# Fitting a minibinder to the helical face of FliJ

The binder covers a largely helical surface of flagellar FliJ from Ectothiorhodospiraceae, where tyrosine, phenylalanine and leucine side chains lie among charged residues. It is a 73-residue minibinder that meets this surface with its second and third helices.

Target sequence: MTRSKRMQPVANVVHNRQQNAARVMGERQRALDDQQNRLQELNNYRDEYARRFEDGGESMAGINMRDYRLFLSRLNEAIEEQARRVELARAALEQSRGQWTATRVHSDAVNKVVERMQADERRDEDRREQKENDEFGQRPRRPHDK

Starting binder: MKTEEELVEEFKKQLKELMEKNGIDISDKIKDYLEEGKRFIKVMKAVSDDEDTILFIMKMMVKMFVVSLLRKR

This is the structural model for those sequences.
């Protein structure tokens, strides 16, 4: 068994680890995007409902200032909680990106080692083939060989 | 705690009742408000574990939708 063939199980494991890390990173990116969209929706709702209340001017179908302030307070609490969730998702993505980077560096290193082994093996095989061809078609060497 | 579907049905009921109380007929804007309310309830349920907070926000949202409808006529 050649050196490069002995390395194939290692290369396979490292490749699989890289693929898994990439999948996790993609999942974390989508989770972050979802959390950011939810935060944006909450901010949009707060801004729009604040605008609607201001434009109402007078009493709004039984809405008083105390109820409105409580509404905004509750909405702001939800926004703050969602902002915390965004930061957690961002940290998770950052962690997965570091893990993916480490697996890519490792995979590149293993691939380079395998490529050098394969190149060496081709040179050894070419030397062997040339030697066999020389022996098969051999003419006597010059008489000084002894 | 109510499911998202139960909350959406409660929202629709409150909106319909308050519209009837204020003499508001069906308009093109009702579909938009129904979709806005459904999405807002989904977001609030995902973020909050407090049903009373969700129900209070829903009640205020219904009132604000009705006010918006009254101002456009």
């Amino acid at each position: 068994m050649t050196r490069s063939k002995r390395m194939q199980p290692v290369a396979n494991v490292v490749h699989n680890r890289q693929q898994n890390a990439a999948r996790v990173m993609g999942e974390r990116q989508r989770a972050l995007d979802d959390q950011q969209n939810r935060l944006q929706e909450l901010n949009n709702y707060r801004d729009e409902y604040a605008r609607r209340f201001e434009d109402g001017g007078e009493s709004m179908a039984g809405i008083n200032m105390r109820d409105y302030r409580l509404f905004l307070s509750r909405l702001n609490e939800a926004i703050e909680e969602q902002a915390r969730r965004v930061e957690l998702a961002r940290a998770a993505l950052e962690q997965s990106r570091g893990q993916w980077t480490a697996t890519r560096v490792h995979s590149d290193a293993v691939n380079k080692v395998v490529e050098r082994m394969q190149a060496d093996e081709r040179r050894d095989e070419d030397r062997r083939e040339q030697k066999e061809n020389d022996e098969f078609g051999q003419r006597p060497r010059r008489p000084h060989d002894k | 705690m109510k499911t998202e579907e139960e909350l959406v049905e409660e929202f629709k009921k409150q909106l319909k009742e308050l519209m009837e109380k204020n003499g508001i007929d069906i308009s093109d804007k009702i579909k938009d408000y129904l979709e806005e309310g459904k999405r807002f309830i989904k977001v609030m349920k995902a973020v909050s574990d407090d049903e009373d907070t969700i129900l209070f926000i829903m009640k205020m949202m219904v009132k604000m939708f009705v006010v918006s409808l009254l101002r456009k006529r």

All structures and binding effects here come from computation, not measurement. Each variant is built on and compared with the reference, the best design so far. Target residues are marked "FliJ"; all others are the binder's.

## Along the two contact helices

Q: Is Glu36Gln + Val67Ile + Arg71Tyr predicted to bind more strongly or more weakly?

A: Far more weakly. In the reference, Glu36 forms a salt bridge with FliJ Arg52, Val67 touches FliJ Met60, and Arg71 hydrogen-bonds to the backbone of FliJ Asp55. The variant cannot be placed reliably, so its contacts are unknown.

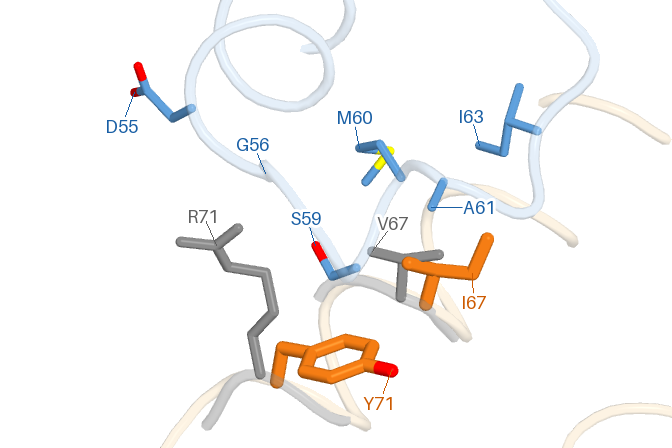
Val67Ile and Arg71Tyr near FliJ Asp55 and Met60, with old side chains gray, new ones orange and target residues blue. Each close-up shows one of several predicted models, with close polar atoms joined by dashes; the description keeps to bonds found in a majority of the models.

Q: How does Thr53Gln + Lys63Leu affect the modelled bound state?

A: It is greatly destabilised. Thr53 originally rests against FliJ Arg74, and Lys63 against FliJ Ile63. No dependable arrangement emerges, and the old contacts do not explain so large a loss.

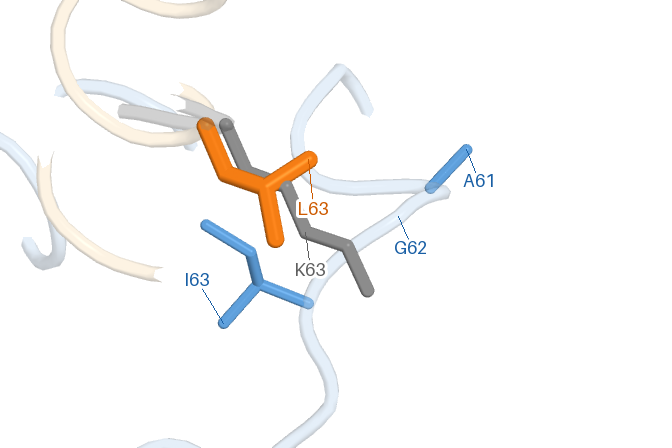
Lys63Leu beside FliJ Ala61, Gly62 and Ile63.

Q: Does Val47His + Phe56Ile gain or lose predicted affinity?

A: It loses a great deal. Val47 fits against FliJ Ala78, Glu81 and Gln82, while Phe56 covers FliJ Asp67, Leu70 and Phe71. Changing both shapes may spoil the fit, though the new geometry is uncertain.

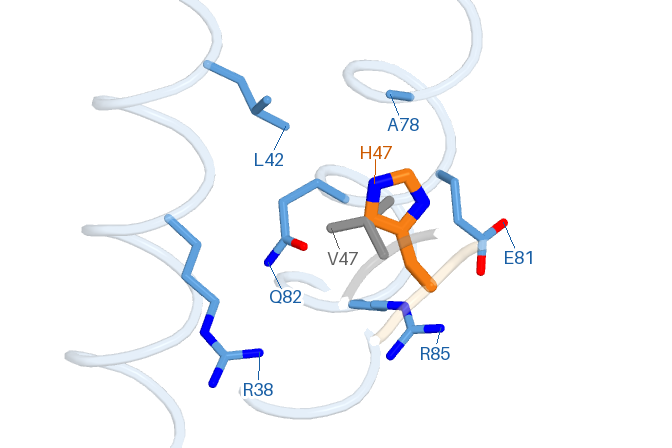
Val47His among FliJ Ala78, Glu81, Gln82 and Arg85.

Q: Which word suits the expected binding of Met64Leu + Phe65His: stronger or weaker?

A: Neither; it is about equal, so the reference stands. Leu64 keeps FliJ Tyr49 and Phe71 as neighbours, trading FliJ Tyr68 for FliJ Arg52, Phe53 and Ile63. His65 still lies against FliJ Tyr49 and hydrogen-bonds to FliJ Arg52, which phenylalanine only touches.

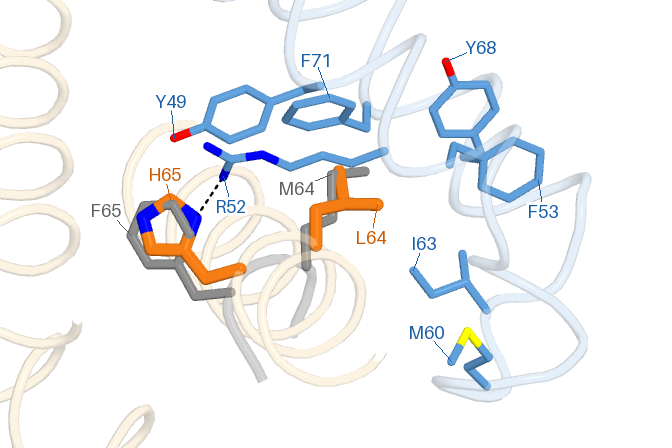
Met64Leu and Phe65His with FliJ Tyr49, Arg52, Tyr68 and Phe71.

Q: What does Phe40Val + Met61Gln + Ser68Asp do to the computed complex?

A: It destabilises it severely. Phe40 contacts FliJ Tyr45, Tyr49 and Leu75, Met61 meets FliJ Tyr49, and Ser68 grazes FliJ Arg52. The variant's position is unresolved, but losing a ring and adding polarity probably weakens this hydrophobic cluster.

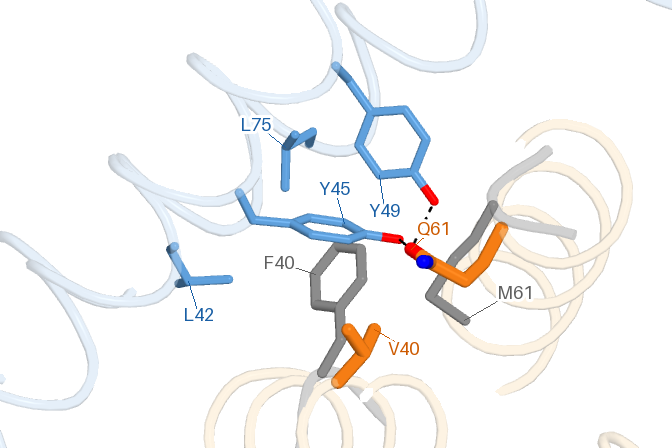
Phe40Val and Met61Gln facing FliJ Tyr45, Tyr49 and Leu75.

Q: Is Ile57Tyr + Met64Tyr + Phe65Gln expected to gain or lose affinity?

A: It loses affinity. Ile57 and Met64 both contact FliJ Phe71, and Phe65 leans on FliJ Tyr49 and Arg52. Two tyrosines might crowd this region, but there is no trustworthy structure to check.

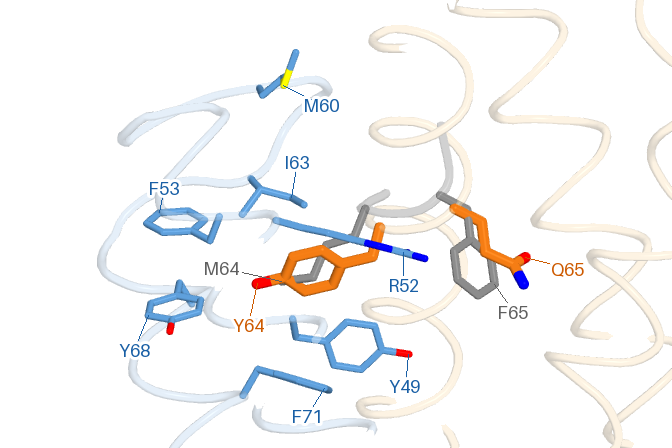
Met64Tyr and Phe65Gln near FliJ Tyr49, Arg52 and Phe71.

Q: Is modelled binding stronger or weaker with Arg39Lys + Phe40Val + Lys63Gly?

A: Much weaker. The swaps replace the arginine paired with FliJ Glu41, the ring on FliJ Tyr45 and the side chain touching FliJ Ile63. No clear placement results; glycine may also loosen the helix.

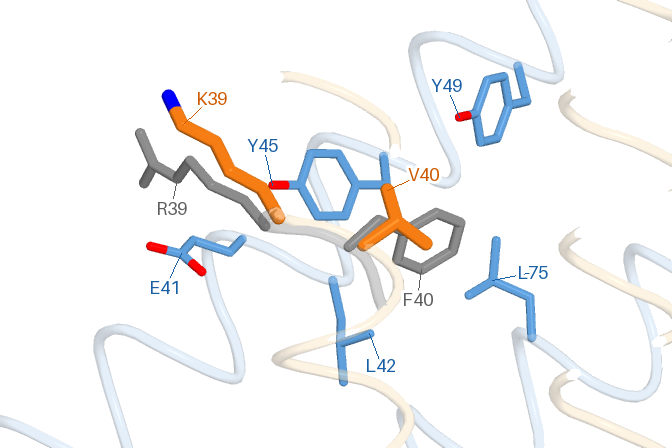
Phe40Val and Arg39Lys with FliJ Glu41, Tyr45 and Leu75.

Q: How would you characterise the predicted impact of Val47Phe + Lys63Gln?

A: The bound state is strongly destabilised. Phenylalanine may be too bulky for valine's place beside FliJ Ala78. However, the lysine touching FliJ Ile63 changes too, and the new contacts cannot be established.

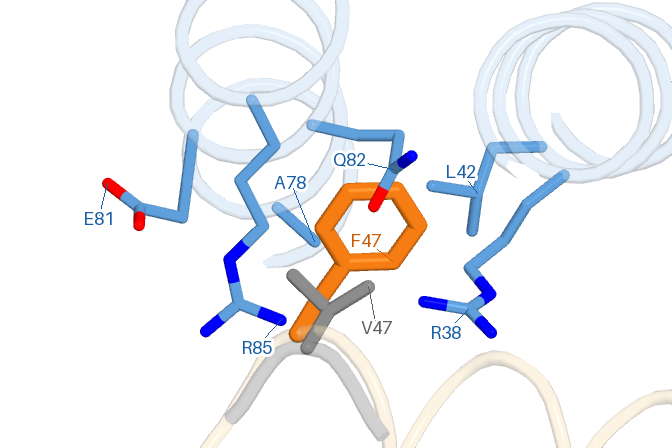
Val47Phe near FliJ Ala78, Glu81 and Gln82, with the variant overlaid on the reference pose.

## Around FliJ Tyr45, Tyr49 and Arg52

Q: Does computed affinity rise or fall with Lys13Glu + Phe65Asn?

A: It rises, and this variant becomes the reference. Where Phe65 only rests against FliJ Tyr49 and Arg52, Asn65 hydrogen-bonds to both, although Phe40 loses touch with that tyrosine. A small amide plausibly suits their polar tips. Position 13 has no lasting target contact, but a contribution from its charge reversal cannot be excluded.

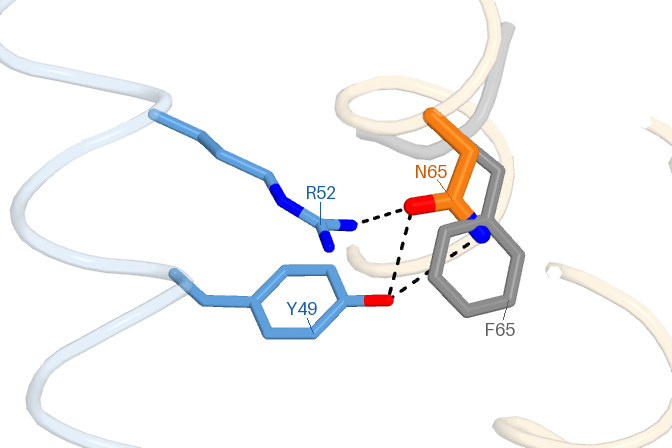
Phe65Asn beside FliJ Tyr49 and Arg52.

Q: Is Arg39Leu + Ala46Pro + Arg71Glu a stronger or weaker binder in the prediction?

A: Neither; it is about equal and is not kept. Leu39 lies against FliJ Glu41 and Tyr45, while Pro46 loses alanine's contact with FliJ Arg38. Position 71 moves its hydrogen bond from FliJ Asp55 to FliJ Ser59. Gains and losses may cancel.

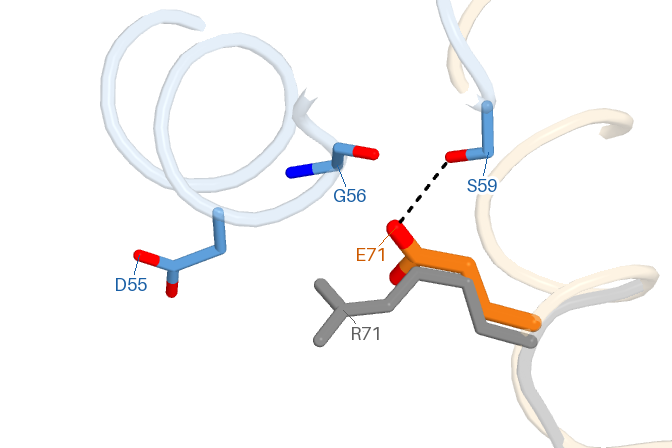
Arg71Glu near FliJ Asp55, Gly56 and Ser59.

Q: How does the modelled complex respond to Arg39Trp + Asn65Trp?

A: It is greatly destabilised. Trp39 settles against FliJ Glu41 and Tyr45, and Trp65 keeps a hydrogen bond to FliJ Tyr49. Yet FliJ Arg52 loses its bonds to both position 65 and Glu36, suggesting that added bulk disturbs this polar network.

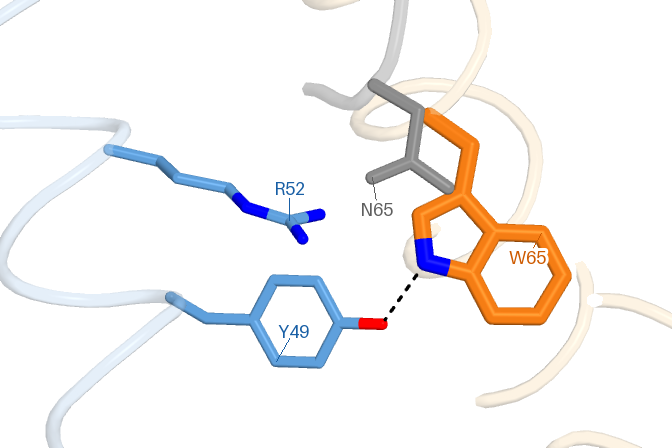
Asn65Trp with FliJ Tyr49 and Arg52.

Q: Does Glu36Asn + Met60Ile lose or gain predicted affinity?

A: It gains, and both swaps carry forward. Asn36 gives up glutamate's bonds to FliJ Tyr49 and Arg52 but adds a hydrogen bond to FliJ Tyr45. Ile60 retains FliJ Phe71 while releasing FliJ Asp67 and Tyr68. With these losses, contacts alone do not explain the gain.

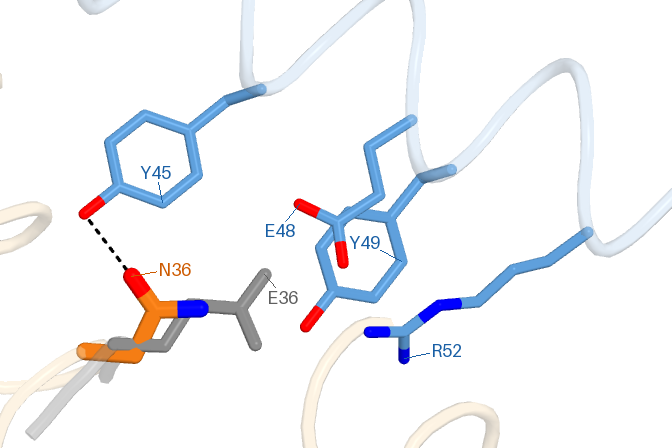
Glu36Asn among FliJ Tyr45, Glu48, Tyr49 and Arg52.

## The hydrophobic face and neighbouring loop

Q: Stronger or weaker: what binding is expected of Val67Ile + Leu70Phe?

A: Far weaker. Val67 touches FliJ Met60 and Ala61, and Leu70 brushes that methionine. After the swaps, the binder sits differently and neither new residue holds a contact. This end may tolerate added bulk poorly.

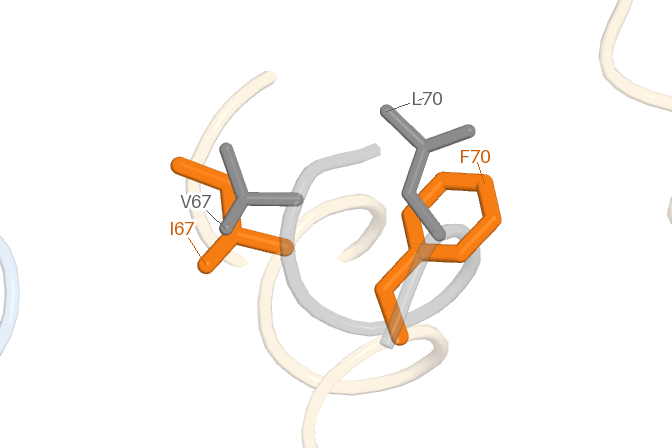
Val67Ile and Leu70Phe, with the reference binder overlaid on the variant's pose and no target residue close enough to draw.

Q: What is the computed effect of Phe56Tyr + Met61Glu + Asn65Gly on the bound state?

A: It is severely destabilised. Met61 nestles among FliJ Tyr45, Tyr49 and Phe71, where a charge is probably costly. Glycine also removes the hydrogen-bonding amide at 65, and Tyr56 adds a hydroxyl to a packing ring. Without a credible pose, these effects remain conjecture.

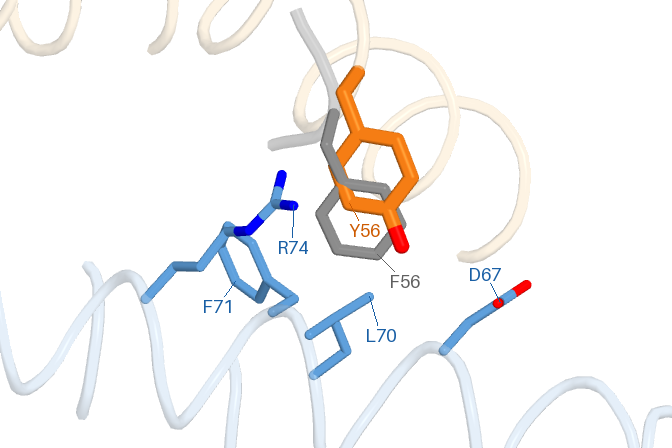
Phe56Tyr near FliJ Asp67, Leu70, Phe71 and Arg74.

Q: Is predicted affinity gained or lost with Phe40Tyr + Thr53Ile?

A: It is lost. Ile53 preserves threonine's contact with FliJ Arg74. Tyr40 stays on FliJ Tyr45 but leaves FliJ Leu75, and Met61 parts from FliJ Phe71. The hydroxyl may fit poorly in these nonpolar surroundings, though neither swap is tested alone.

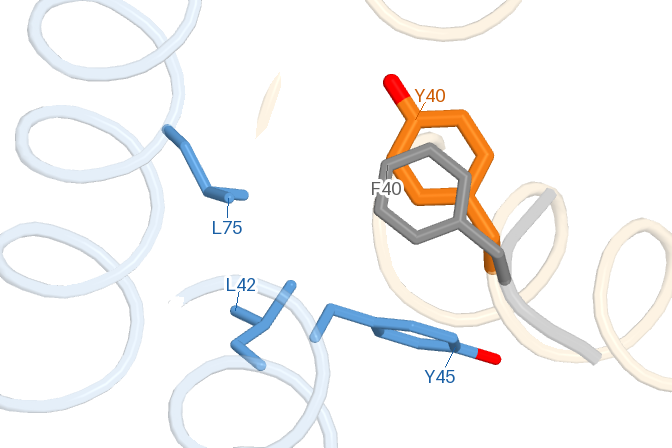
Phe40Tyr facing FliJ Leu42, Tyr45 and Leu75.

Q: Does Val47Ala + Phe56Met + Val67Glu make modelled binding stronger or weaker?

A: Much weaker. Alanine offers less surface to FliJ Ala78, methionine removes the ring beside FliJ Phe71, and glutamate charges a position facing FliJ Met60. Poorer hydrophobic packing is plausible, although the variant's placement is unreliable.

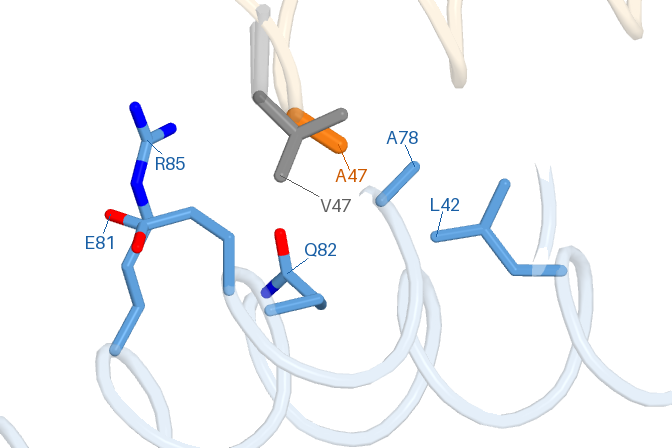
Val47Ala with FliJ Ala78, Glu81 and Gln82.

Q: How does Met44Ile + Lys63Phe alter the predicted bound state?

A: It greatly destabilises it. Met44 reaches FliJ Ala78, and Lys63 lies along FliJ Ala61 and Ile63. Less flexible replacements may fit badly, but no convincing complex emerges to show this.

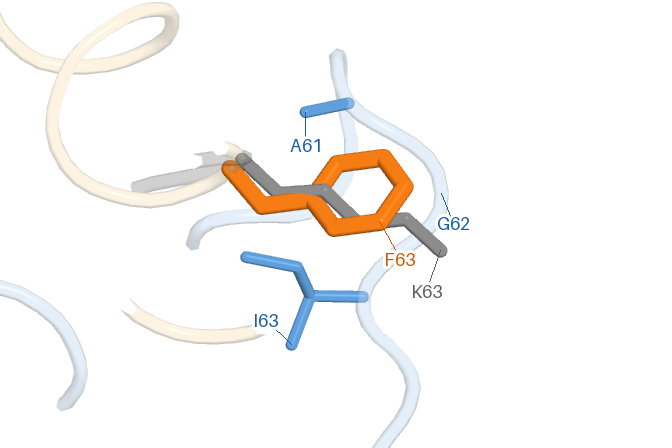
Lys63Phe near FliJ Ala61, Gly62 and Ile63, with the variant overlaid on the reference pose.

Q: Does Val43Leu + Ile57Leu + Lys72Glu gain or lose computed affinity?

A: It gains and becomes the reference. Both leucines keep their predecessors' partners, while Leu43 adds FliJ Tyr45 and Leu57 adds FliJ Leu75. This fuller packing may outweigh losses elsewhere, including Met64's contact with FliJ Phe71. Position 72 has no persistent target partner, but the credit belongs to the swaps together.

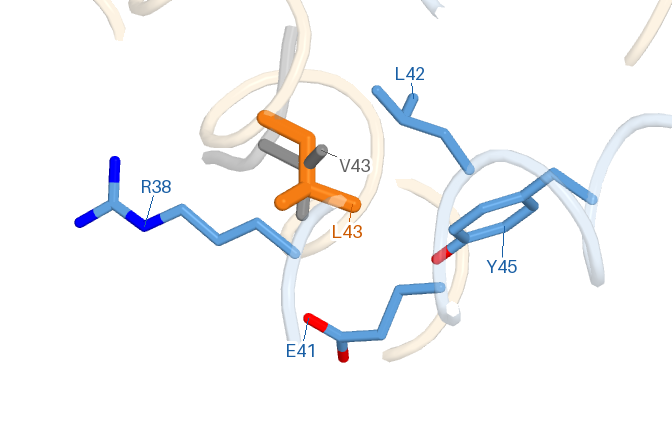
Val43Leu among FliJ Arg38, Glu41, Leu42 and Tyr45.

Q: Is Met61Glu + Arg71Gly expected to bind more strongly or more weakly?

A: Far more weakly. Arg71 now only skims the target, whereas Met61 sits among FliJ Tyr45, Tyr49 and Phe71. Burying a carboxylate is therefore the likelier problem, though the variant yields no dependable pose.

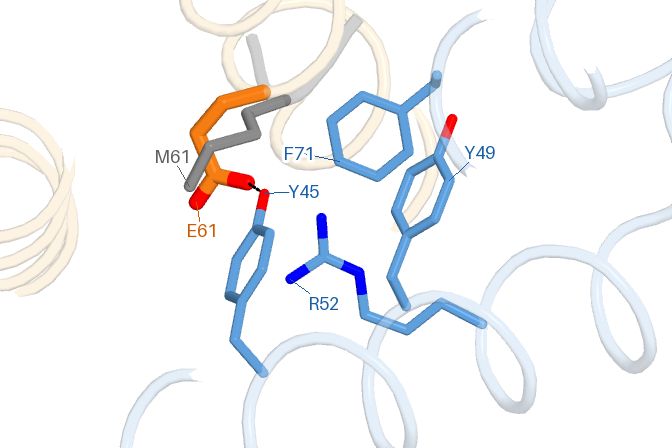
Met61Glu with FliJ Tyr45, Tyr49, Arg52 and Phe71.

## The whole interface

The best design carries Lys13Glu + Glu36Asn + Val43Leu + Ile57Leu + Met60Ile + Phe65Asn + Lys72Glu. It is predicted to bind far better than the start, with a confidently modelled interface.

Final binder: MKTEEELVEEFKEQLKELMEKNGIDISDKIKDYLENGKRFIKLMKAVSDDEDTILFLMKIMVKMNVVSLLRER

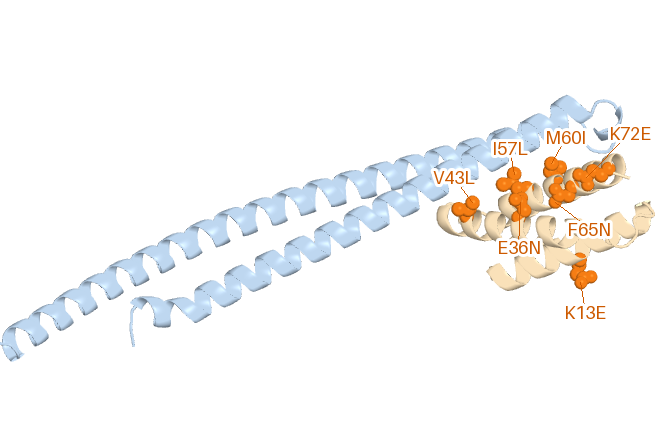
The final complex, with FliJ pale blue, the binder pale orange and side chains that differ from the start as orange spheres.

The predictions favour a hydrophobic centre over FliJ Tyr45, Tyr49, Phe71 and Leu75: phenylalanines at 40 and 56, leucines at 43 and 57, isoleucine at 60 and methionine at 61. Beside it, they favour small hydrogen-bonding side chains, with Asn36 at FliJ Tyr45 and Asn65 bridging FliJ Tyr49 and Arg52. Compact valines at 47 and 67 and lysine at 63 complete the edges, while positions 39, 64 and 71 tolerate some change.

They disfavour polarity or charge at 61, a smaller or hydroxylated side chain at 40, extra bulk at 47 or 67, and tryptophan at 65. Because every variant combines swaps, each single-position preference remains an inference.